The target is a pentatricopeptide repeat-containing protein from Pentapetalae; the sequence used here may be one domain of it.

Target sequence: MKQVVQKARLTPRPVIVMKVMATLRANREIWKAVELIEFLERKGIPVGFESYELVVEGCLECCEYVLTGKVIVAMTERGFIPYIRVRQKVVEGLVNVNEFKLAYSVRESFAELGS

Starting nanobody, numbered sequentially along the chain: QVQLVESGGGLVQAGGSLRLSCAVSGRTFSLRELGWFRQAPGKEREFVATITARGVLTLYADSVKGRFTISRDTAKNMVFLQMNSLKIEDTALYYCAVARVVSILGPLSRDDVDYWGQGTQVTVSS

Backbone model:
Amino acid sequence: MKQVVQKARLTPRPVIVMKVMATLRANREIWKAVELIEFLERKGIPVGFESYELVVEGCLECCEYVLTGKVIVAMTERGFIPYIRVRQKVVEGLVNVNEFKLAYSVRESFAELGS
Amino acid sequence: QVQLVESGGGLVQAGGSLRLSCAVSGRTFSLRELGWFRQAPGKEREFVATITARGVLTLYADSVKGRFTISRDTAKNMVFLQMNSLKIEDTALYYCAVARVVSILGPLSRDDVDYWGQGTQVTVSS
Repeated sequence: MKQVVQKARLTPRPVIVMKVMATLRANREIWKAVELIEFLERKGIPVGFESYELVVEGCLECCEYVLTGKVIVAMTERGFIPYIRVRQKVVEGLVNVNEFKLAYSVRESFAELGS
Repeated sequence: QVQLVESGGGLVQAGGSLRLSCAVSGRTFSLRELGWFRQAPGKEREFVATITARGVLTLYADSVKGRFTISRDTAKNMVFLQMNSLKIEDTALYYCAVARVVSILGPLSRDDVDYWGQGTQVTVSS
């Protein structure tokens, strides 16, 4: 994905981005999926809700709770609202790894979006 | 037109404190990640701190962590940098910045910035 965008200067279609994210999640390459989100956003290529959701779910599956919290902040800054299950799991996971400040911050981001 | 106006720079002794302010024009900037960068003589402009649009998450360069605090006032479209325990190596021109992206994995680079202020000089003497 990154090489095609840089080399050919093409804007990938949203369905292709989502398919790549799904593949990275399936292979548990979730750090690469987050890197891809950042790359696409730096290039001004929109990353949709479905792609964020795939990556967040993958982060949770890999028990990467700090990474999940950071991705969720980016997600909510775009106006995307994570599902209630995701909100609960990330906060619980952050508490379980003693990341209380980030857990509080993530909970506050949900409150500011409303329900 | 986007304008960023920094203030609060000056001369201070090592161990002292300063508070930088930046007024950001335009209503859309209440919705953007804001930050501070600095450039020492002969060096490249480097990341100092960022704060998300809602103020929920802050990020600091390792060299300033624990000494500097970024904050923002969304109603007034301002961002602040409280600098404590200043060191000689903190001497630099400090720039207010409007980020293109939300930082997830690490510090922003200068290429991640859409708009820069003109800078305010901070000089720390021994």

All structures and outcomes below are computed by a structure prediction model, and none has been tested by experiment.

## A53->G/D112->E

The first variant carries two edits. Binder A53 sits in CDR2, where its backbone hydrogen-bonds to target E77. Binder D112 lies near the end of CDR3, resting against target R42 and forming a salt bridge with it.

The predicted gain is large, and both edits pass into the baseline. G53 keeps the backbone hydrogen bond to E77, and E112 keeps the salt bridge with R42. Elsewhere, binder T52 and V56 now touch target V73, and binder S103 gains a hydrogen bond to R42, while binder L105 no longer lies against target E38. Glutamate preserves the negative charge that R42 attracts, which probably explains why that contact survives. The share each edit has in the gain is not resolved.

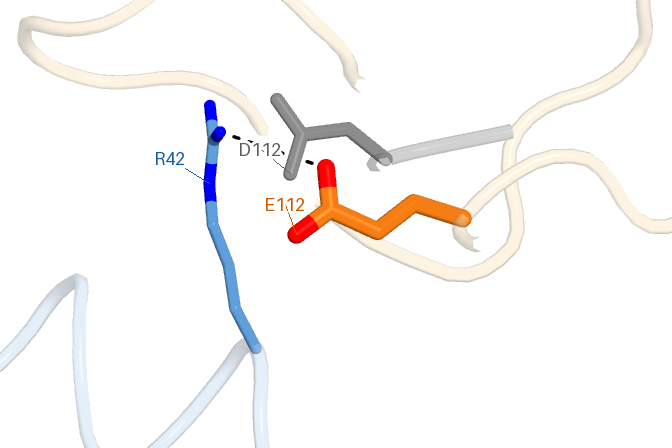
Close-up of D112->E beside target R42, with the old side chain in gray, the new one in orange and the target residue in blue. Throughout, dashed lines are the polar contacts of just the one model drawn; only those that persist from model to model count as bonds in the text.

## R54->L/L108->F

Binder R54, in CDR2, is well connected in the baseline: its side chain hydrogen-bonds to the backbone of target T76 and forms a salt bridge with target E112, while its own backbone hydrogen-bonds to target E77. Binder L108, in CDR3, makes only marginal contact with target R42. This variant edits both.

Predicted affinity falls. L54 retains the backbone hydrogen bond to E77 and lies against that residue, but the contacts with T76 and E112 are gone. F108 touches R42 no more than leucine does, and binder S103 loses its hydrogen bond to R42. An uncharged leucine cannot replace the salt bridge to E112, a likely part of the loss, though the effect of F108 is not separated from it.

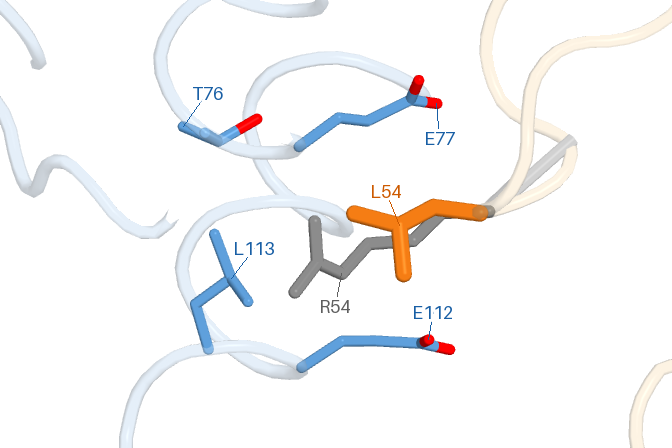
Close-up of R54->L near target T76, E77 and E112.

## R54->H/L108->K

The same two binder positions change again, this time to histidine and lysine. The starting point is unchanged: R54 engages target T76, E77 and E112, and L108 skims target R42.

The predicted loss is large. The model does not settle on a reliable placement for this variant, so there are no new contacts to interpret. One plausible factor is charge, since K108 brings a positive group close to the positively charged R42. Histidine at 54 may also contribute, and the pair cannot be divided.

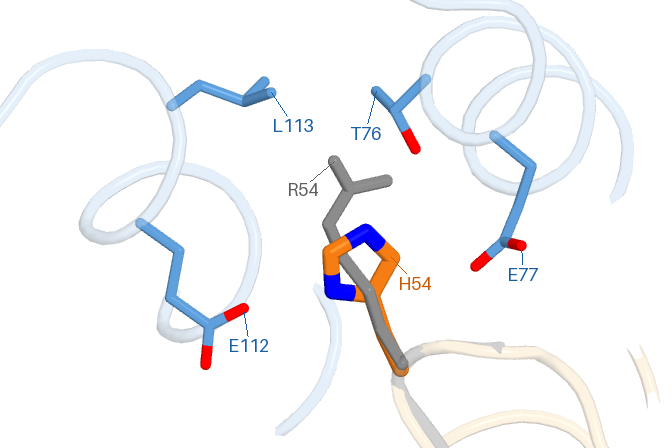
Close-up of R54->H near target T76, E77 and E112, with the variant laid onto the earlier design's pose.

## L105->I

Binder L105 sits in the middle of CDR3. Its side chain lies against target W31, V34 and E35, and its backbone hydrogen-bonds to target E38. The edit swaps one aliphatic side chain for another of the same size but different branching.

This variant is expected to reduce affinity. Yet I105 repeats every contact leucine made, and binder I104 even adds one with target V71. The contacts therefore do not explain the result. A subtle difference in fit is possible, but nothing in the model shows it directly.

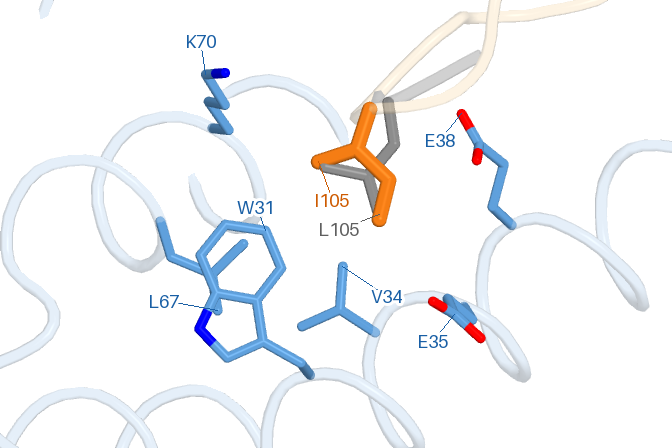
Close-up of L105->I near target W31, V34, E35 and E38.

## V56->T

Binder V56, in CDR2, rests against target V73, S105 and V106. Threonine is close to valine in size but swaps a methyl group for a hydroxyl.

Predicted binding is reduced. T56 still meets V73 and S105 but loses its contact with V106. A more polar side chain is probably a poorer partner for the valines here, at least with the rest of the baseline as it stands.

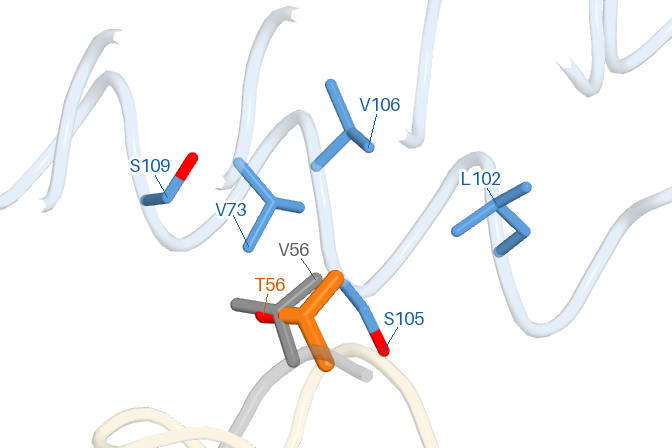
Close-up of V56->T near target V73, S105 and V106.

## S103->Q

Binder S103, in CDR3, hydrogen-bonds to target R42 in the baseline. Glutamine is also polar, but considerably longer.

The variant suffers a large predicted loss. Q103 no longer bonds to R42 and has only slight contact with target E38. The neighboring loop shifts its contacts too: binder G106 loses its backbone hydrogen bonds to E38 and R42, while binder V101, I104 and L105 pick up contacts with target E41, V34 and E38 respectively. The longer side chain probably disturbs a compact arrangement, and the added contacts do not offset this in the prediction.

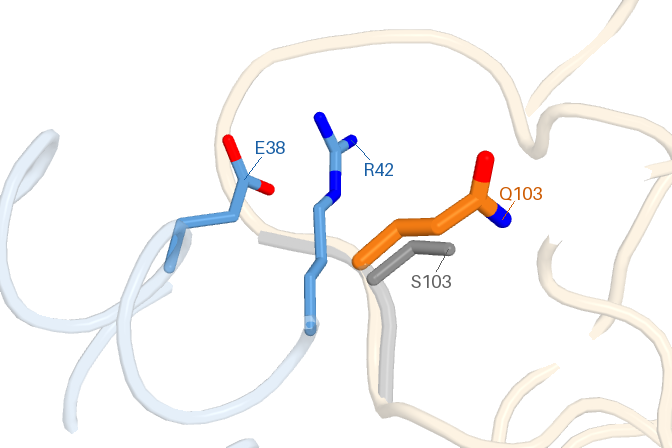
Close-up of S103->Q near target E38 and R42.

## S103->L

Here the same binder serine, with its hydrogen bond to target R42, gives way to a bulky nonpolar residue.

Predicted affinity falls again, though by less than with glutamine. L103 lies against target E38 and has no hydrogen bond to R42. Binder I104 exchanges its packing on E38 for contacts with target V34 and V71, and binder G106 loses its backbone hydrogen bond to R42. Leucine's side chain cannot form hydrogen bonds, so it offers no substitute for the lost link to R42.

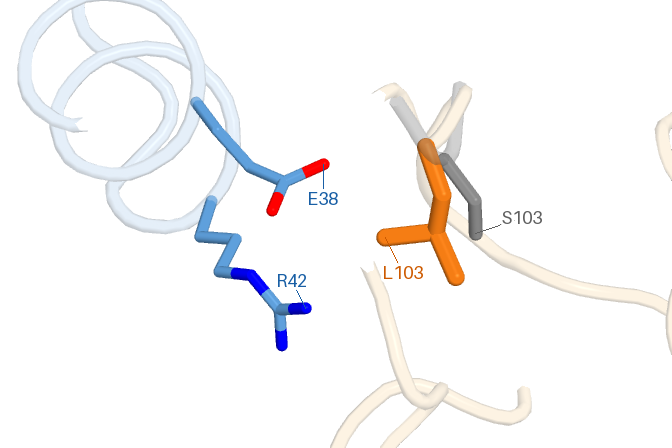
Close-up of S103->L near target E38 and R42.

## L57->F

Binder L57, in CDR2, rests against target K70 and V73. The edit replaces it with a larger, aromatic side chain.

The variant is expected to enhance affinity, and F57 joins the baseline. Phenylalanine keeps both existing contacts and adds target G69 and L102. Binder R54 also comes to rest against target S109. The likely reason is size: the larger nonpolar ring covers more of this surface than leucine does.

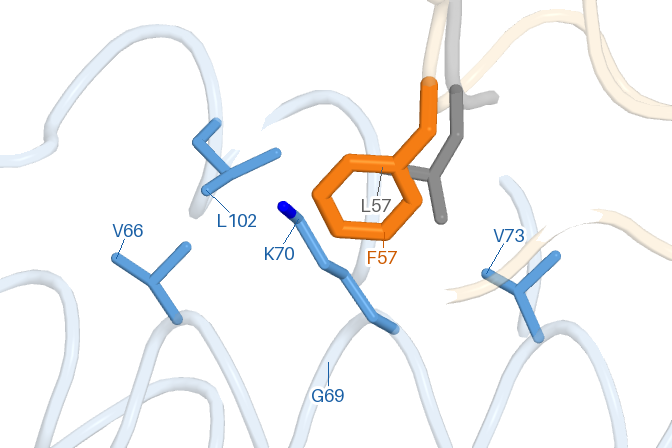
Close-up of L57->F near target G69, K70, V73 and L102.

## A99->S

Binder A99 lies at the start of CDR3 and has no lasting contact with the target. Serine adds only a hydroxyl group.

Predicted binding is essentially unchanged. S99 makes no lasting contact either, and no other contact shifts. A small edit at a position away from the interface would be expected to matter little, and that is consistent with this outcome.

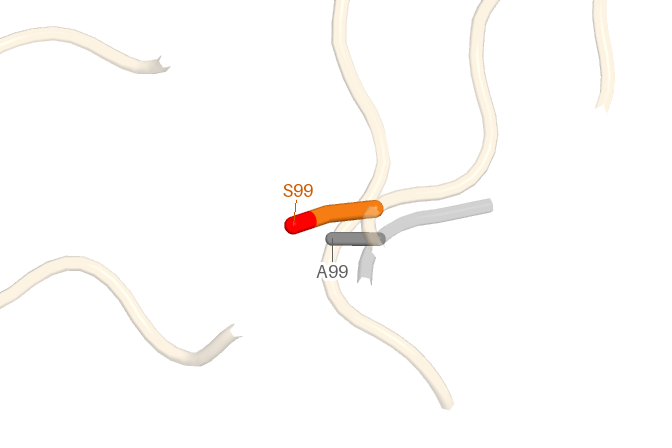
Close-up of A99->S, with no target residue close enough to be drawn.

## F57->L/R100->P

This variant returns binder position 57 to leucine and also edits R100, a CDR3 residue in marginal contact with target R42. In the baseline, F57 covers target G69, K70, V73 and L102.

The predicted loss is large. L57 keeps V73 and L102 but gives up G69 and K70, while P100 has no lasting contact with the target. Binder I104 no longer rests against target E38, and G106 loses its backbone hydrogen bond there. Binder V56 gains contacts with target S105 and S109, and R54 trades S109 for E77. The smaller side chain at 57 probably accounts for part of the drop, given the preceding gain from the reverse edit. Proline's rigid backbone may add to it, but R100->P is never tried alone.

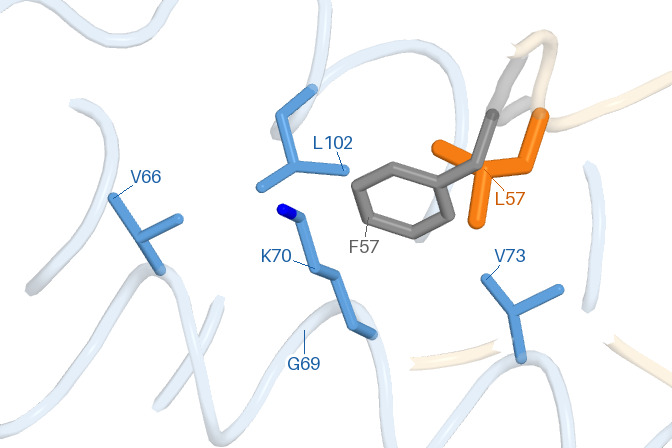
Close-up of F57->L near target G69, K70, V73 and L102.

## L108->N

Binder L108 now changes alone. Its contact with target R42 is marginal, and asparagine replaces its nonpolar side chain with a polar one.

Predicted affinity falls sharply. N108 itself touches R42 as lightly as before, but its surroundings change: binder I104 loses its packing on target E38, G106 its backbone hydrogen bond to E38, and P107 its backbone hydrogen bond to R42. New contacts appear from binder V101 to target E41, I104 to V34 and L105 to E38. Leucine 108 may therefore matter more for holding the loop in shape than for touching the target.

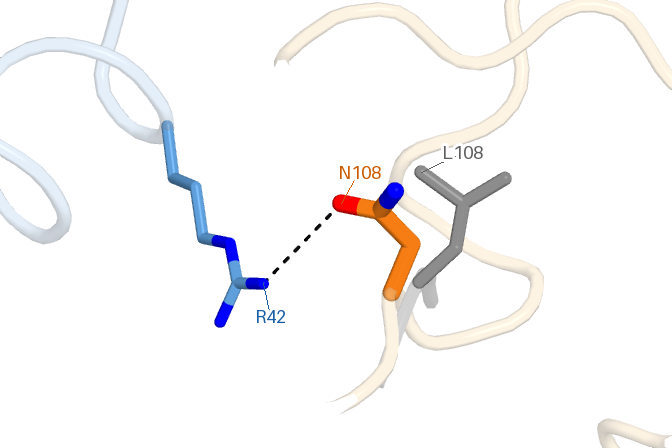
Close-up of L108->N beside target R42.

## L105->K

Binder L105 still lies against target W31, V34 and E35, with its backbone hydrogen-bonded to target E38. Lysine brings length and a positive charge to a site with acidic residues nearby.

The predicted loss is nevertheless large. K105 does form a salt bridge with E35, stays against W31 and V34, adds E38 and keeps the backbone hydrogen bond. However, binder G106 loses its backbone hydrogen bonds to E38 and R42, and I104 loses target A74. Binder E33 and V101 gain contacts with target E77 and E41, and I104 gains V34. A charged side chain is probably a poor match for the nonpolar surface of W31 and V34, and the new salt bridge does not make up for it.

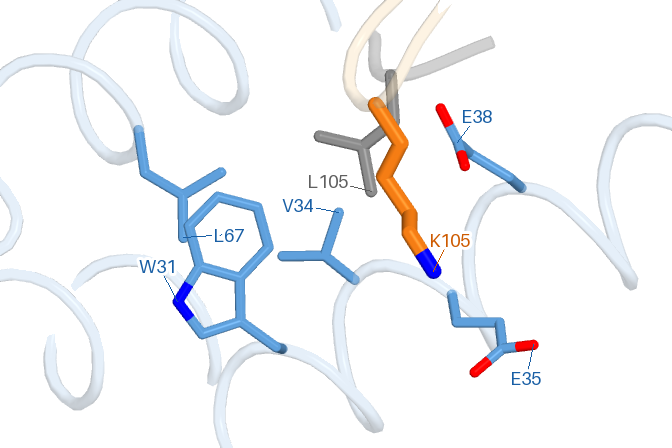
Close-up of L105->K near target W31, V34, E35 and E38.

## F57->Q

Binder F57, resting on target G69, K70, V73 and L102, is replaced by a polar, non-aromatic residue.

Predicted affinity drops by a large margin. Q57 retains only K70, and binder R54 loses its contact with target S109. Glutamine's polar side chain is unlikely to replace the ring's nonpolar contacts with V73 and L102.

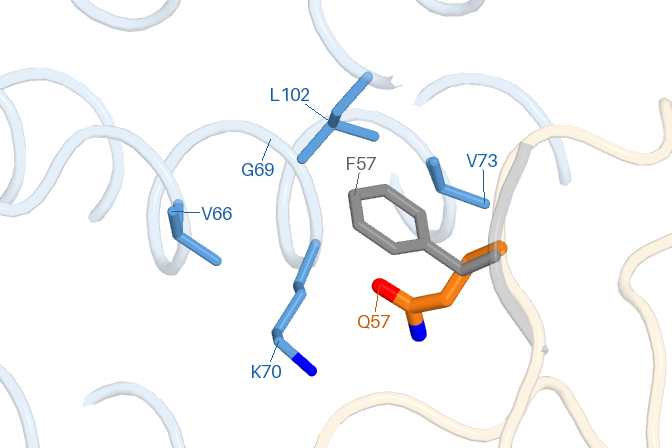
Close-up of F57->Q near target G69, K70, V73 and L102.

## V56->T

The valine-to-threonine edit in CDR2 returns, now beside F57 rather than L57. In this baseline, binder V56 touches only target S105.

This time predicted binding is unchanged. T56 keeps S105 and adds V106. The side chain at 56 has fewer contacts to lose than it did before F57 arrived, which may be why the model now tolerates threonine.

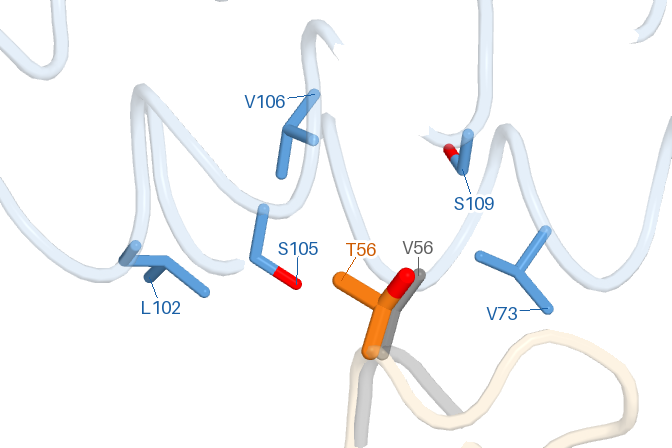
Close-up of V56->T near target S105 and V106.

## G53->S/I104->G

Two edits fall in separate loops. Binder G53, in CDR2, offers a backbone hydrogen bond to target E77. Binder I104, in CDR3, rests against target E38, K70 and A74, with its backbone hydrogen-bonded to E38.

The predicted loss is large, and the model gives no dependable placement for the variant. Glycine removes the whole nonpolar side chain at 104, a probable contributor. What serine does at 53 remains unknown from this pair.

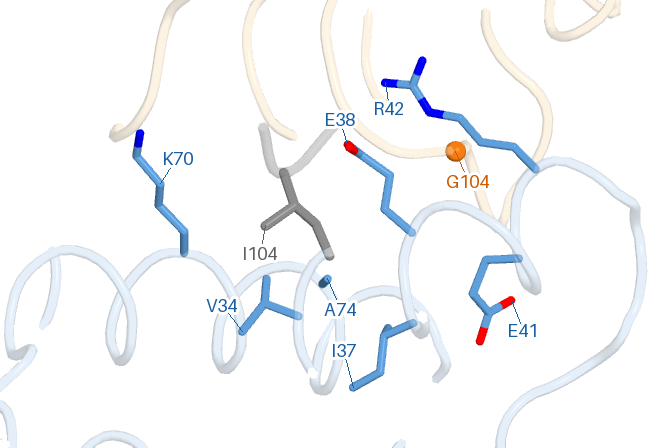
Close-up of I104->G near target E38, K70 and A74, with the variant laid onto the earlier design's pose.

## L105->I/P107->L

Isoleucine returns at binder position 105, together with an edit at P107, whose backbone hydrogen-bonds to target R42. L105 makes the same contacts as before, with target W31, V34, E35 and E38.

Predicted affinity falls. I105 reproduces all of leucine's contacts, and L107 keeps the backbone hydrogen bond. Binder F57 gains target V106, and I104 trades packing on E38 for V34. The contacts offer no clear reason for the loss. L105->I alone was also unfavorable in an earlier baseline, so P107->L need not be responsible.

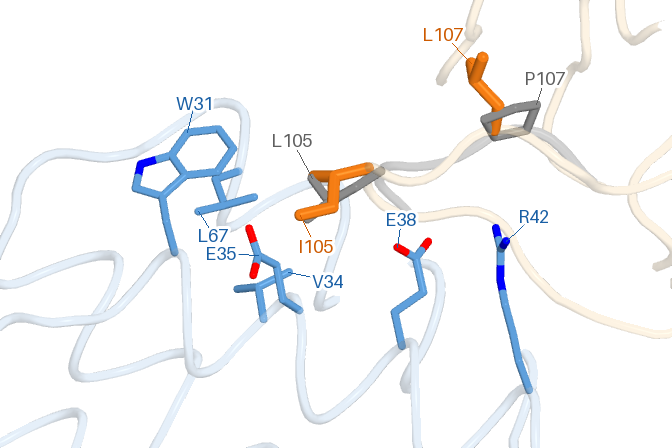
Close-up of L105->I/P107->L near target W31, V34, E35, E38 and R42.

## L105->V/G106->Q

The last variant edits two neighbors in CDR3. Binder L105 has its familiar contacts with target W31, V34, E35 and E38. Binder G106 has no side chain, but its backbone hydrogen-bonds to target E38 and R42.

The variant shows a predicted gain, and both edits enter the baseline. V105 keeps W31 and the backbone hydrogen bond to E38 but gives up V34 and E35. Q106 keeps both backbone hydrogen bonds, and its side chain now lies against E38. Binder F57 adds target V66 and V106, and I104 adds V34. Glutamine supplies a side chain where glycine had none, which may offset the smaller valine, but the edits are not tested apart.

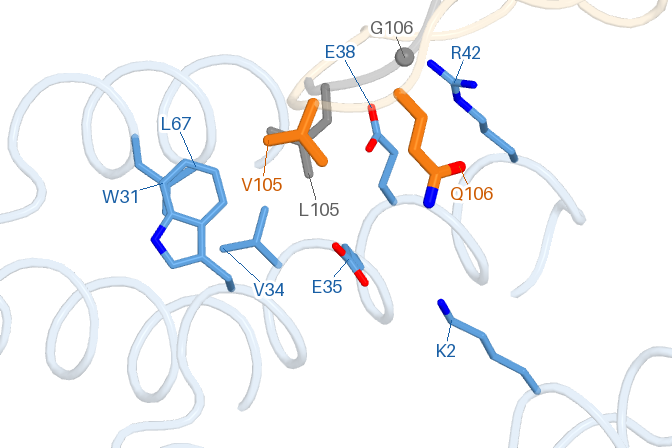
Close-up of L105->V/G106->Q near target W31, V34, E35, E38 and R42.

This last variant is the best design overall. It carries A53->G, L57->F, L105->V, G106->Q and D112->E, and its predicted affinity is far above that of the starting nanobody.

Final design: QVQLVESGGGLVQAGGSLRLSCAVSGRTFSLRELGWFRQAPGKEREFVATITGRGVFTLYADSVKGRFTISRDTAKNMVFLQMNSLKIEDTALYYCAVARVVSIVQPLSRDEVDYWGQGTQVTVSS

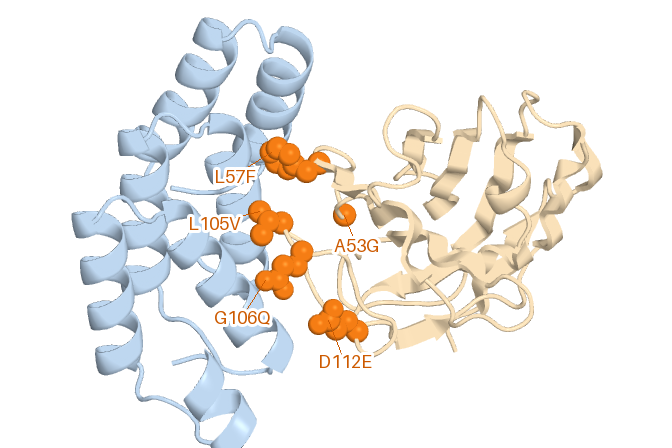
The whole final complex, with the target in pale blue, the binder in pale orange and the side chains that differ from the start as orange spheres.

## What this target wants from a binder

The predictions favor a large aromatic residue at binder position 57, set against target V66, G69, K70, V73, L102 and V106. Leucine is weaker there, and glutamine is much worse.

In CDR3, position 105 favors a nonpolar side chain against target W31. Lysine is strongly disfavored despite its salt bridge, and isoleucine does poorly in both variants that carry it. Valine succeeds, but only alongside Q106. Position 104 appears to need its nonpolar isoleucine, although glycine was tried only together with G53->S.

Around target R42, the predictions favor an acidic residue at 112 and serine at 103, where both glutamine and leucine lose the hydrogen bond. Leucine at 108 is worth keeping: asparagine alone is costly, while phenylalanine and lysine appear only in losing pairs with edits at R54. Those same pairs suggest, without proving, that the positive charge at 54 is useful opposite target E112.

Glycine at 53 belongs to a favorable pair, so its own value is uncertain. Position 56 accepts valine or threonine once F57 is present, and position 99 accepts alanine or serine. Above all, the predictions advise against placing polar or charged side chains on the nonpolar patches, and against disturbing the CDR3 backbone contacts with E38 and R42.